# Designing a minibinder against a Flavobacteriales transcriptional regulator

The target is a transcriptional regulator from Flavobacteriales, or possibly one domain of it.

Target sequence: MALVEKLGVHLENREQLAPVAARILSYIILTGKKGSTFEDLVTILCASKSTISTHLNHLQDLNKIQYFTKVGDRKKVFYHKKRYHNSAYG

Starting binder: QNSSSSVIEIIKELTEKKINKLFENLQELAENGGSDEEIDKLIDLLQEVRDKADDIIEAAEEKEKKKKKQ

Predicted structure:
């Protein structure tokens, strides 16, 4: 949690994000390729489901995160989109 | 003490220490006017360290599960 907070403060300032949105992004970055589910974020950040949902939508709109679903599992798993990877060009 | 769980805890501890050091470097770079590109490379390293550690831990945990099944 301490590292999530520290990176969150940095992202809040650099990306001009609300504090909760920055912590969500920070946690997702720190999970790496495993990603994070909606339930993980609600539990870890101790925030309401509506708050988490709102900020997840915002981060997606800014192209900072995306999600995938596992085969046989309908839960979304959110992961960090790196700014320098535009693999769609090819 | 020398079980797979003990190795897993050592790997977790070493991983957290490495990530903290990389984050300290990130903070210094940001405070000293480092570029967004330099900072993003450190974030990539943080994620790579996490990903490699998680792969090792998952493999170790799978070995423990298989031993318990038999």
């Amino acid at each position: 949690m301490a590292l999530v907070e520290k990176l969150g403060v940095h992202l809040e300032n650099r990306e001009q994000l609300a504090p909760v949105a920055a912590r969500i992004l920070s946690y997702i970055i720190l999970t790496g390729k495993k990603g994070s589910t909606f339930e993980d974020l609600v539990t870890i950040l101790c925030a309401s489901k509506s708050t988490i949902s709102t900020h997840l939508n915002h981060l997606q709109d800014l192209n900072k995160i995306q999600y995938f679903t596992k085969v046989g599992d309908r839960k979304k798993v959110f992961y960090h989109k790196k700014r320098y990877h535009n693999s769609a060009y090819g | 003490q020398n079980s797979s769980s003990s190795v897993i805890e050592i790997i977790k501890e070493l991983t957290e220490k490495k990530i903290n050091k990389l984050f300290e470097n990130l903070q210094e770079l940001a405070e000293n006017g480092g570029s967004d590109e330099e900072i993003d490379k450190l974030i990539d390293l943080l994620q790579e360290v996490r990903d490699k550690a998680d792969d090792i831990i998952e493999a170790a945990e799978e070995k423990e599960k298989k031993k318990k099944k038999q």

The structures and binding effects described here, however believable, are computed rather than measured.

## Binder position 26 and the target's Leu30 region

Q: Binder Leu26, in the first helix, has no lasting contact with the target. How is Leu26 to Asn expected to bind relative to the starting design, our baseline?

A: Likely about the same, so the baseline stays. Asn26 makes no steady contact either, which may explain the tolerance.

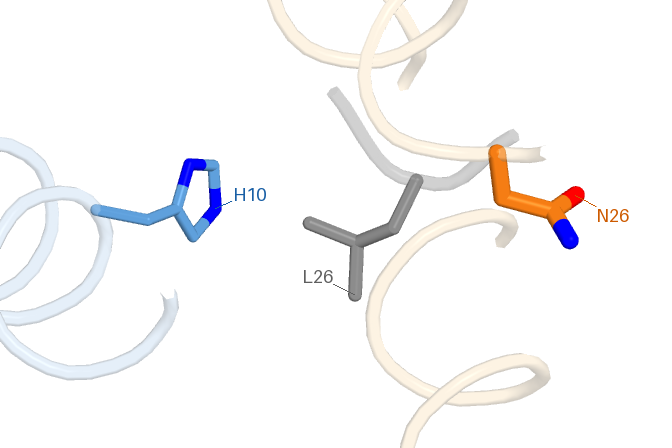
Leu26 to Asn near target His10, with the old side chain gray, the new one orange and the target blue. These views use one predicted model apiece and draw its polar contacts as dashes; the discussion ignores those that don't recur across predictions.

Q: Binder Ile19 grazes target Leu3. Binder Arg50 hydrogen-bonds to the target's Leu30 backbone and rests against Thr31, while binder Asp51 lies against target Lys33 and hydrogen-bonds to its backbone. Is a mutant combining Ile19 to Leu, Arg50 to Leu and Asp51 to Glu worth pursuing?

A: No, it is predicted to bind far worse. It cannot be placed reliably on the target, and no single substitution can be blamed.

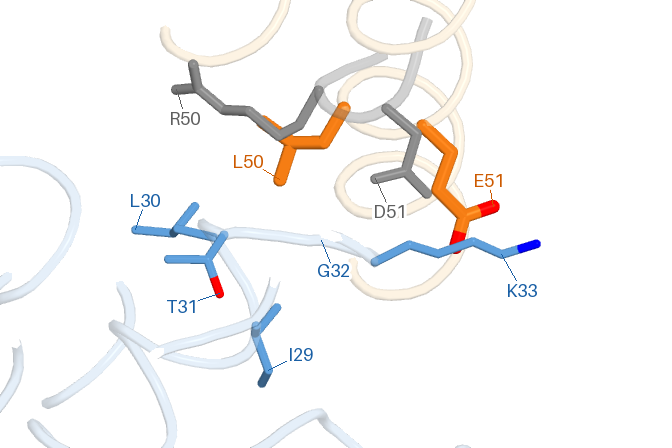
Arg50 to Leu and Asp51 to Glu, with target Ile29 through Lys33.

Q: True or false: Arg50 to Val alone, giving up the hydrogen bond to target Leu30, would cost the binder some binding?

A: False; predicted binding is retained, and the baseline stays. Val50 sits against target Leu30 and Thr31, so nonpolar contact may stand in for the hydrogen bond.

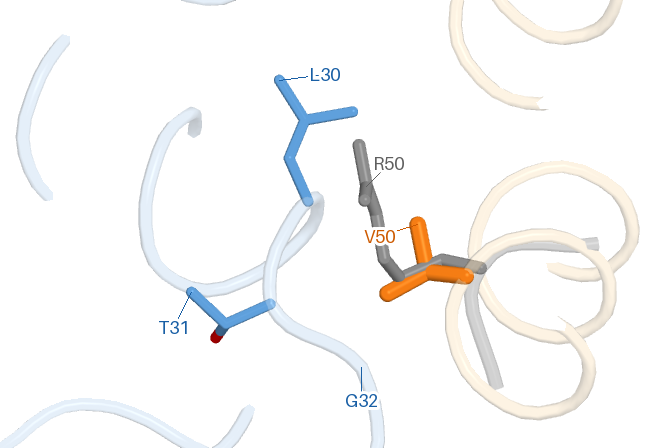
Arg50 to Val, with target Leu30, Thr31 and Gly32.

Q: Binder Glu37 has no steady partner, Asp44 brushes target Lys82, and Arg50 meets target Leu30 and Thr31. What is expected from Glu37 to Lys, Asp44 to Ala and Arg50 to Gln together?

A: Binding is likely much impaired, and no dependable complex emerges. Removing acidic side chains may be costly beside this basic surface, though the mutant isolates no cause.

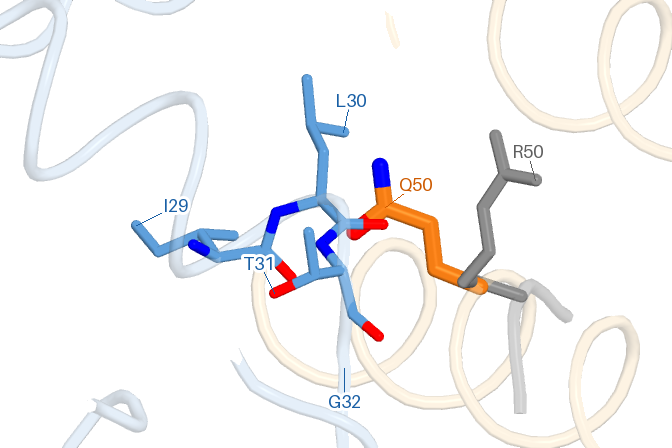
Arg50 to Gln, overlaid on the baseline's pose, with target Ile29 through Gly32.

## The binder's second helix and the target's basic residues

Q: Binder Asp40 forms salt bridges with target Arg14 and Arg83. Is Asp40 to Asn worth pursuing?

A: No, modelled binding is worse, and the binder's placement becomes uncertain. Asn has nearly the shape of Asp but no charge, which suggests that the arginines need a negative partner.

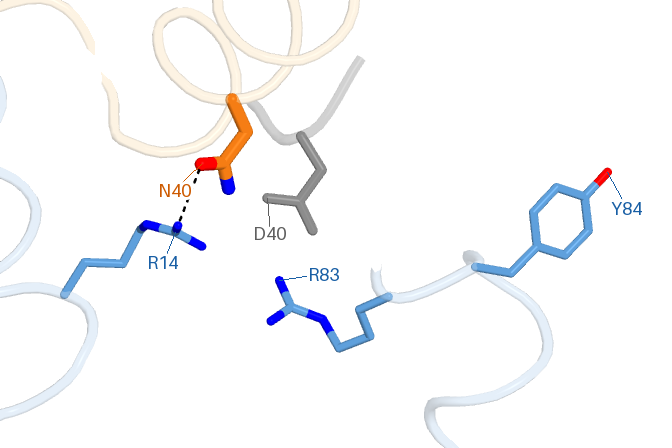
Asp40 to Asn, with target Arg14, Arg83 and Tyr84.

Q: True or false: Glu37 to Asp, at a binder position without steady target contact, would weaken binding?

A: False; computed binding holds, and the baseline is unchanged. Asp37 also finds no partner, and it preserves the negative charge, which may be all this position needs.

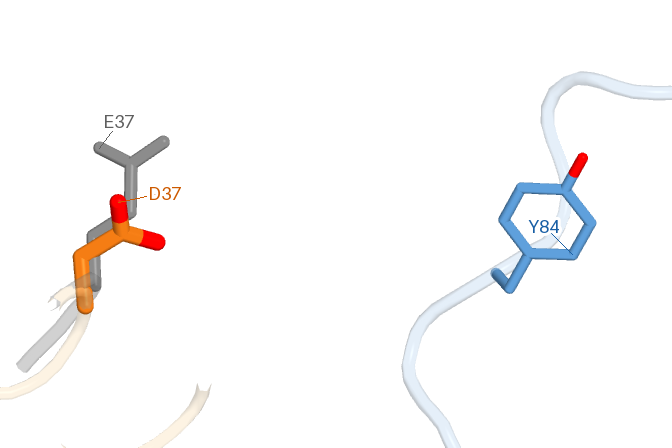
Glu37 to Asp, with target Tyr84.

Q: Binder Asn20 skims target Leu3, Glu37 has no regular contact, and Asp54 leans on target Lys34. How should Asn20 to Leu, Glu37 to Met and Asp54 to Glu together compare with the baseline?

A: Binding is likely impaired. There is no trustworthy structure, so contacts cannot explain the loss.

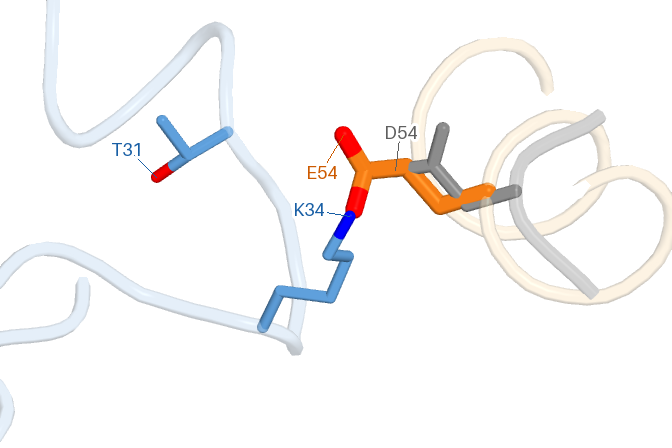
Asp54 to Glu, overlaid on the baseline's pose, with target Thr31 and Lys34.

Q: Binder Gln47 lies against target Ile29 and hydrogen-bonds to its backbone and to target His80. Binder Arg50 meets target Leu30 and Thr31, while binder Ile11 makes no steady contact. Is combining Ile11 to Val, Gln47 to Glu and Arg50 to Gly worthwhile?

A: No, predicted binding is far worse, with no clear bound arrangement. Charged Glu cannot donate hydrogen bonds as Gln does, and Gly tends to destabilize helices; either could contribute.

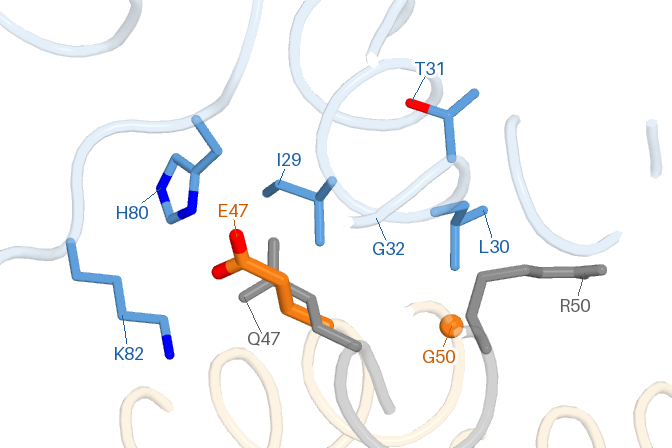
Gln47 to Glu and Arg50 to Gly, with target Ile29, Leu30, Thr31 and His80.

Q: Binder Ile43 lightly touches target Arg14 and Ile29, Asp51 engages target Lys33, and Glu37 has no fixed partner. True or false: Glu37 to Gln, Ile43 to Gln and Asp51 to Glu together would cost binding?

A: True, the predicted loss is large, and the complex is unresolved. Both mutants containing Glu51 fare badly, which casts suspicion on it without isolating it.

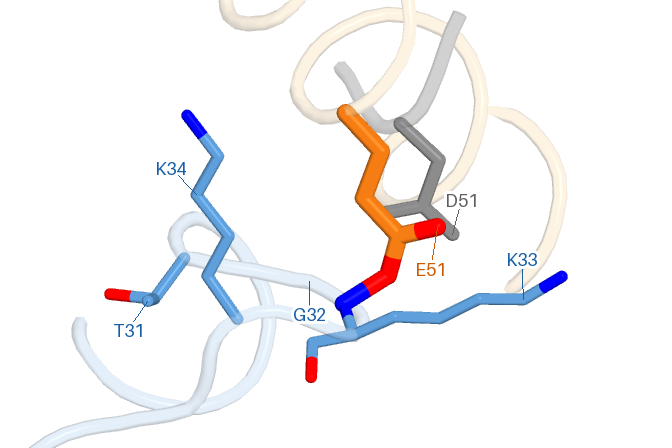
Asp51 to Glu, with target Thr31 through Lys34.

Q: Binder Ile39 rests against target His10. What is the expected effect of Ile39 to Arg?

A: Binding is likely impaired, and the model cannot settle on a placement. A long, positive side chain may fit poorly here and be repelled by target Arg14 and Arg83.

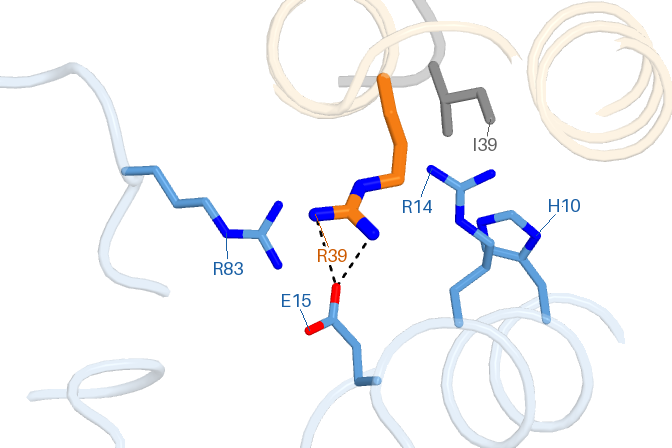
Ile39 to Arg, with target His10, Arg14, Glu15 and Arg83.

## The binder's first helix and the target's N-terminal helix

Q: Binder Ile19 only grazes target Leu3. Is Ile19 to Gln worth pursuing?

A: Yes, it is predicted to bind far better and becomes the baseline. Gln19 brushes target Leu30 as well as Leu3. Its longer, polar side chain may suit the space between them, but such light contacts do not explain so large a gain.

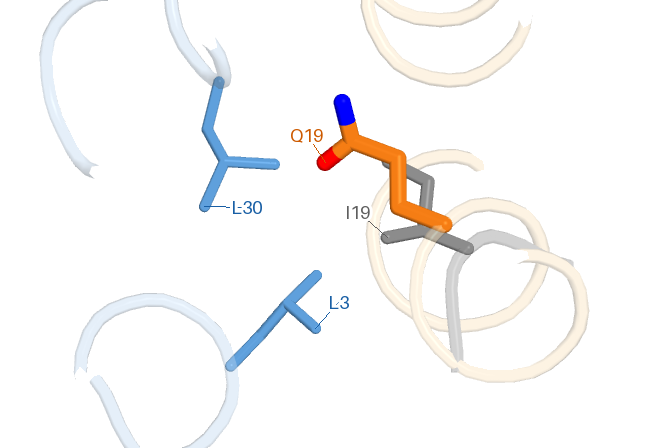
Ile19 to Gln, with target Leu3 and Leu30.

Q: Binder Phe23 nestles against target Leu3, Lys6 and Leu7. True or false: Phe23 to Leu would cost the new baseline some binding?

A: True, modelled binding falls. Leu23 keeps target Leu3 and Leu7 but loses Lys6, probably because it covers less surface than the ring. A new salt bridge from binder Asp36 to target Arg14 does not make up the difference.

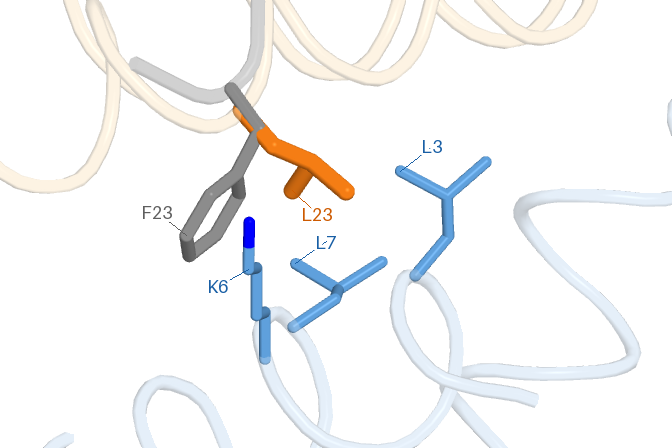
Phe23 to Leu, with target Leu3, Lys6 and Leu7.

Q: In this baseline, binder Leu26 sits against target His10. How is Leu26 to Glu expected to fare?

A: Binding is likely much impaired. Glu26 has no steady target contact, and its charge may be unwelcome where Leu was packed. Asn is tolerated in the starting design, but it is neutral, and there Leu26 has no steady contact to lose.

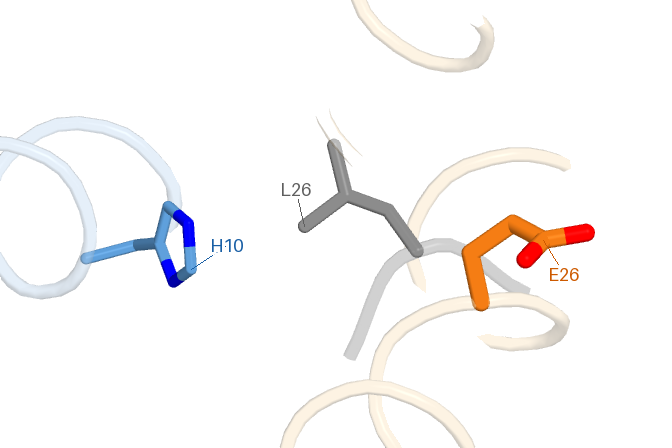
Leu26 to Glu, with target His10.

## Around target Leu3, Ile29 and His80

Q: Binder Asn20 skims target Leu3, Gln47 rests on target Ile29 and hydrogen-bonds to its backbone, and Arg50 meets target Leu30 and Thr31. Is combining Asn20 to Glu, Gln47 to Met and Arg50 to Ala worth pursuing?

A: Not for binding; the prediction is about unchanged, and the baseline stays. Glu20 still skims Leu3, Met47 lies against target Ile29 and His80, and Ala50 only brushes target Leu30 through Gly32.

Elsewhere, binder Gln19 hydrogen-bonds to the target's Leu30 backbone, and binder Phe23 reaches target His10 as binder Ile39 leaves it. Binder Asp36 trades packing against target Arg14 for a backbone hydrogen bond. Gains and losses may cancel.

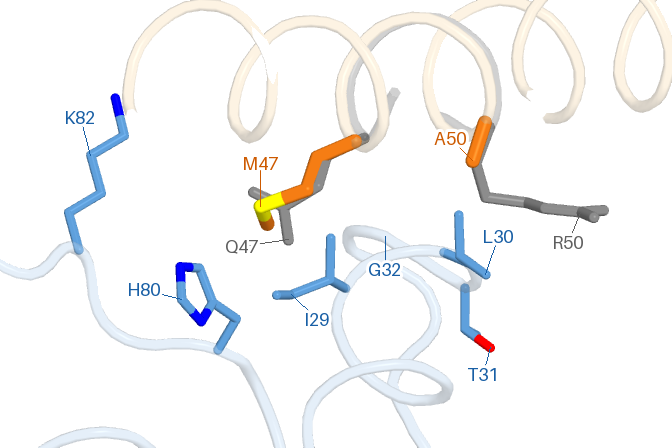
Gln47 to Met and Arg50 to Ala, with target Ile29 through Gly32 and His80.

Q: Binder Asn20 and Gln47 meet target Leu3 and Ile29 as before, and binder Asp54 leans on target Lys34. True or false: Asn20 to Met, Gln47 to Met and Asp54 to Thr together would cost binding?

A: False; predicted binding improves, and all three join Gln19 in the baseline. Met20 settles against target Leu3 and Met47 against target Ile29 and His80, while Thr54 grazes target Lys33 and Lys34. Binder Gln19 gains a hydrogen bond to the backbone of target Leu30, though binder Leu46 loosens its contact with that residue. Added nonpolar contact plausibly helps, but no substitution can take the credit alone.

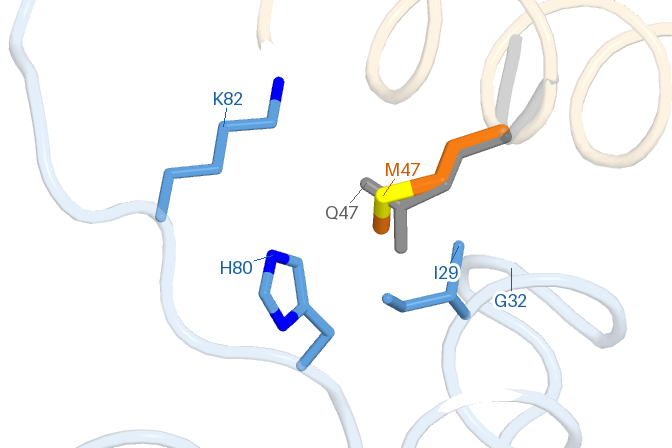
Gln47 to Met, with target Ile29, Gly32, His80 and Lys82.

## The margins of the interface

Q: Binder Glu37 still has no steady target contact. What is expected of Glu37 to Lys alone?

A: Binding is likely much impaired, with no reliable placement. Since Asp is tolerated and every mutant that removes this negative charge fares worse, longer-range attraction to the basic target is a reasonable inference.

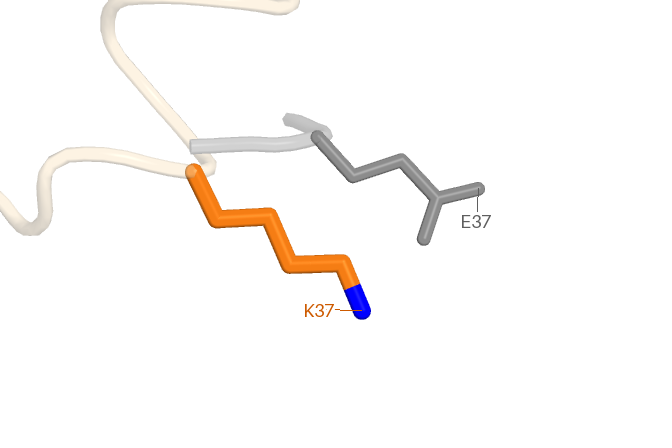
Glu37 to Lys, with no target residue close enough to draw.

Q: Binder Gln27 also lacks a lasting partner on the target. Is Gln27 to Leu worth pursuing?

A: No, computed binding is far worse, and the bound arrangement is uncertain. The contacts do not explain why.

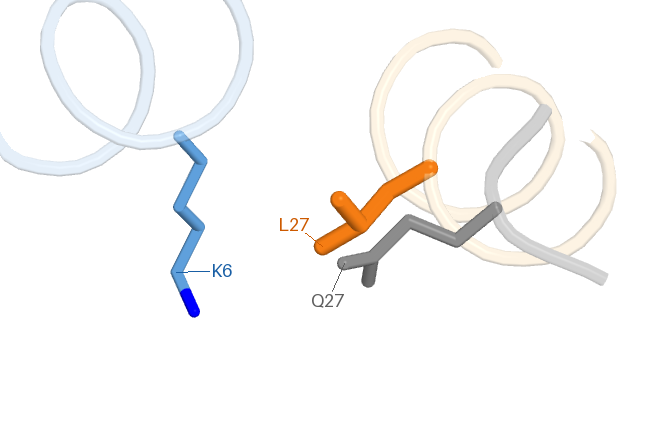
Gln27 to Leu, overlaid on the baseline's pose, with target Lys6.

## The target's leucine patch

Q: Binder Leu46 lightly touches target Leu7 and Leu30. True or false: Leu46 to Ile would weaken binding?

A: False; predicted binding is retained, and the baseline keeps Leu46. Ile46 brushes target Ile29 and Leu30, apparently exchanging one light nonpolar contact for another.

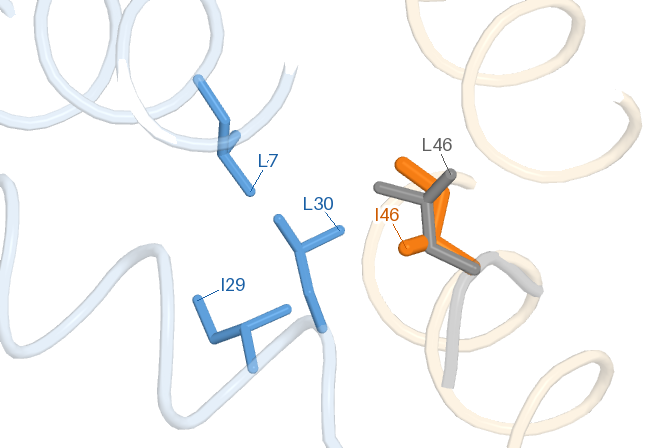
Leu46 to Ile, with target Leu7, Ile29 and Leu30.

Q: Binder Glu16 has no steady contact, Phe23 covers target Leu3, Lys6 and Leu7, and Arg50 meets target Leu30 and Thr31. How should Glu16 to Arg, Phe23 to Leu and Arg50 to Ala together compare with the baseline?

A: Binding is likely comparable, so none is carried forward. Arg16 reaches target Leu3, Leu23 keeps the ring's partners, and Ala50 rests on target Thr31 without the Leu30 hydrogen bond. Binder Gln19 fits more closely against target Leu3 and Leu30, and binder Asp36 gains a backbone hydrogen bond with target Arg14. These contacts may offset the cost seen with Leu23 alone.

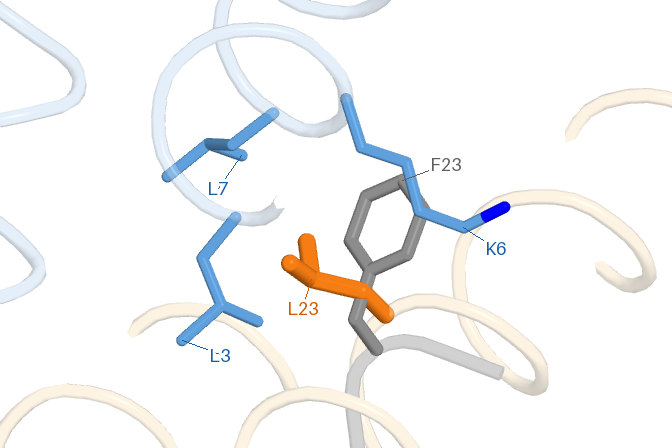
Phe23 to Leu, with target Leu3, Lys6 and Leu7.

## The whole interface

The best design carries Ile19 to Gln, Asn20 to Met, Gln47 to Met and Asp54 to Thr. It is predicted to bind far better than the start, and its interface is modelled with confidence.

Final binder: QNSSSSVIEIIKELTEKKQMKLFENLQELAENGGSDEEIDKLIDLLMEVRDKATDIIEAAEEKEKKKKKQ

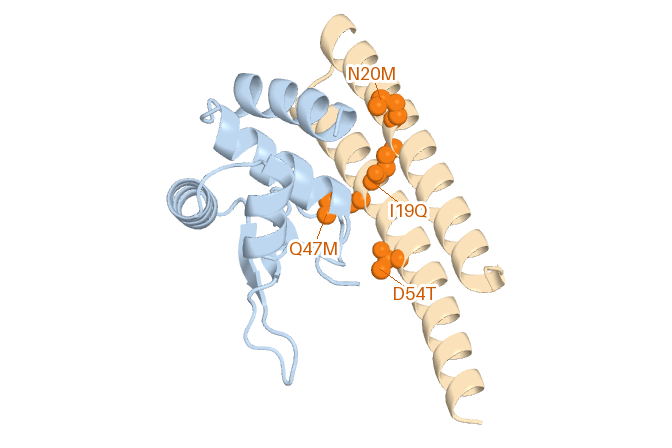
The final complex, with the target pale blue, the binder pale orange and side chains that differ from the start as orange spheres.

The predictions favor a binder that covers the target's nonpolar patches and offers acidic side chains to its basic ones. On the binder's first helix, they favor Gln19, the only substitution to improve the design on its own, which in the final complex hydrogen-bonds to the target's Leu30 backbone. Nonpolar side chains follow it: Met20 against target Leu3, aromatic Phe23 across target Leu3, Lys6 and Leu7, and Leu26 against target His10.

On the second helix, they favor nonpolar Ile39 at target His10, Ile43 at target Ile29, and Met47 at target Ile29 and His80, although Met47 is tested only in combination. Binder positions 37 and 40 should stay negative, with Asp40 pairing with target Arg14 and Arg83. Binder Asp51 and Asp55 hold target Lys33, but neither is tested alone. Binder position 46 accepts Ile, and position 50 accepts Val.

The predictions argue against a positive charge at binder position 37 or 39, neutralizing Asp40, Glu at 26, Leu at 27, and shrinking Phe23 to Leu without other changes. Even a residue with no steady target contact may not be free to change.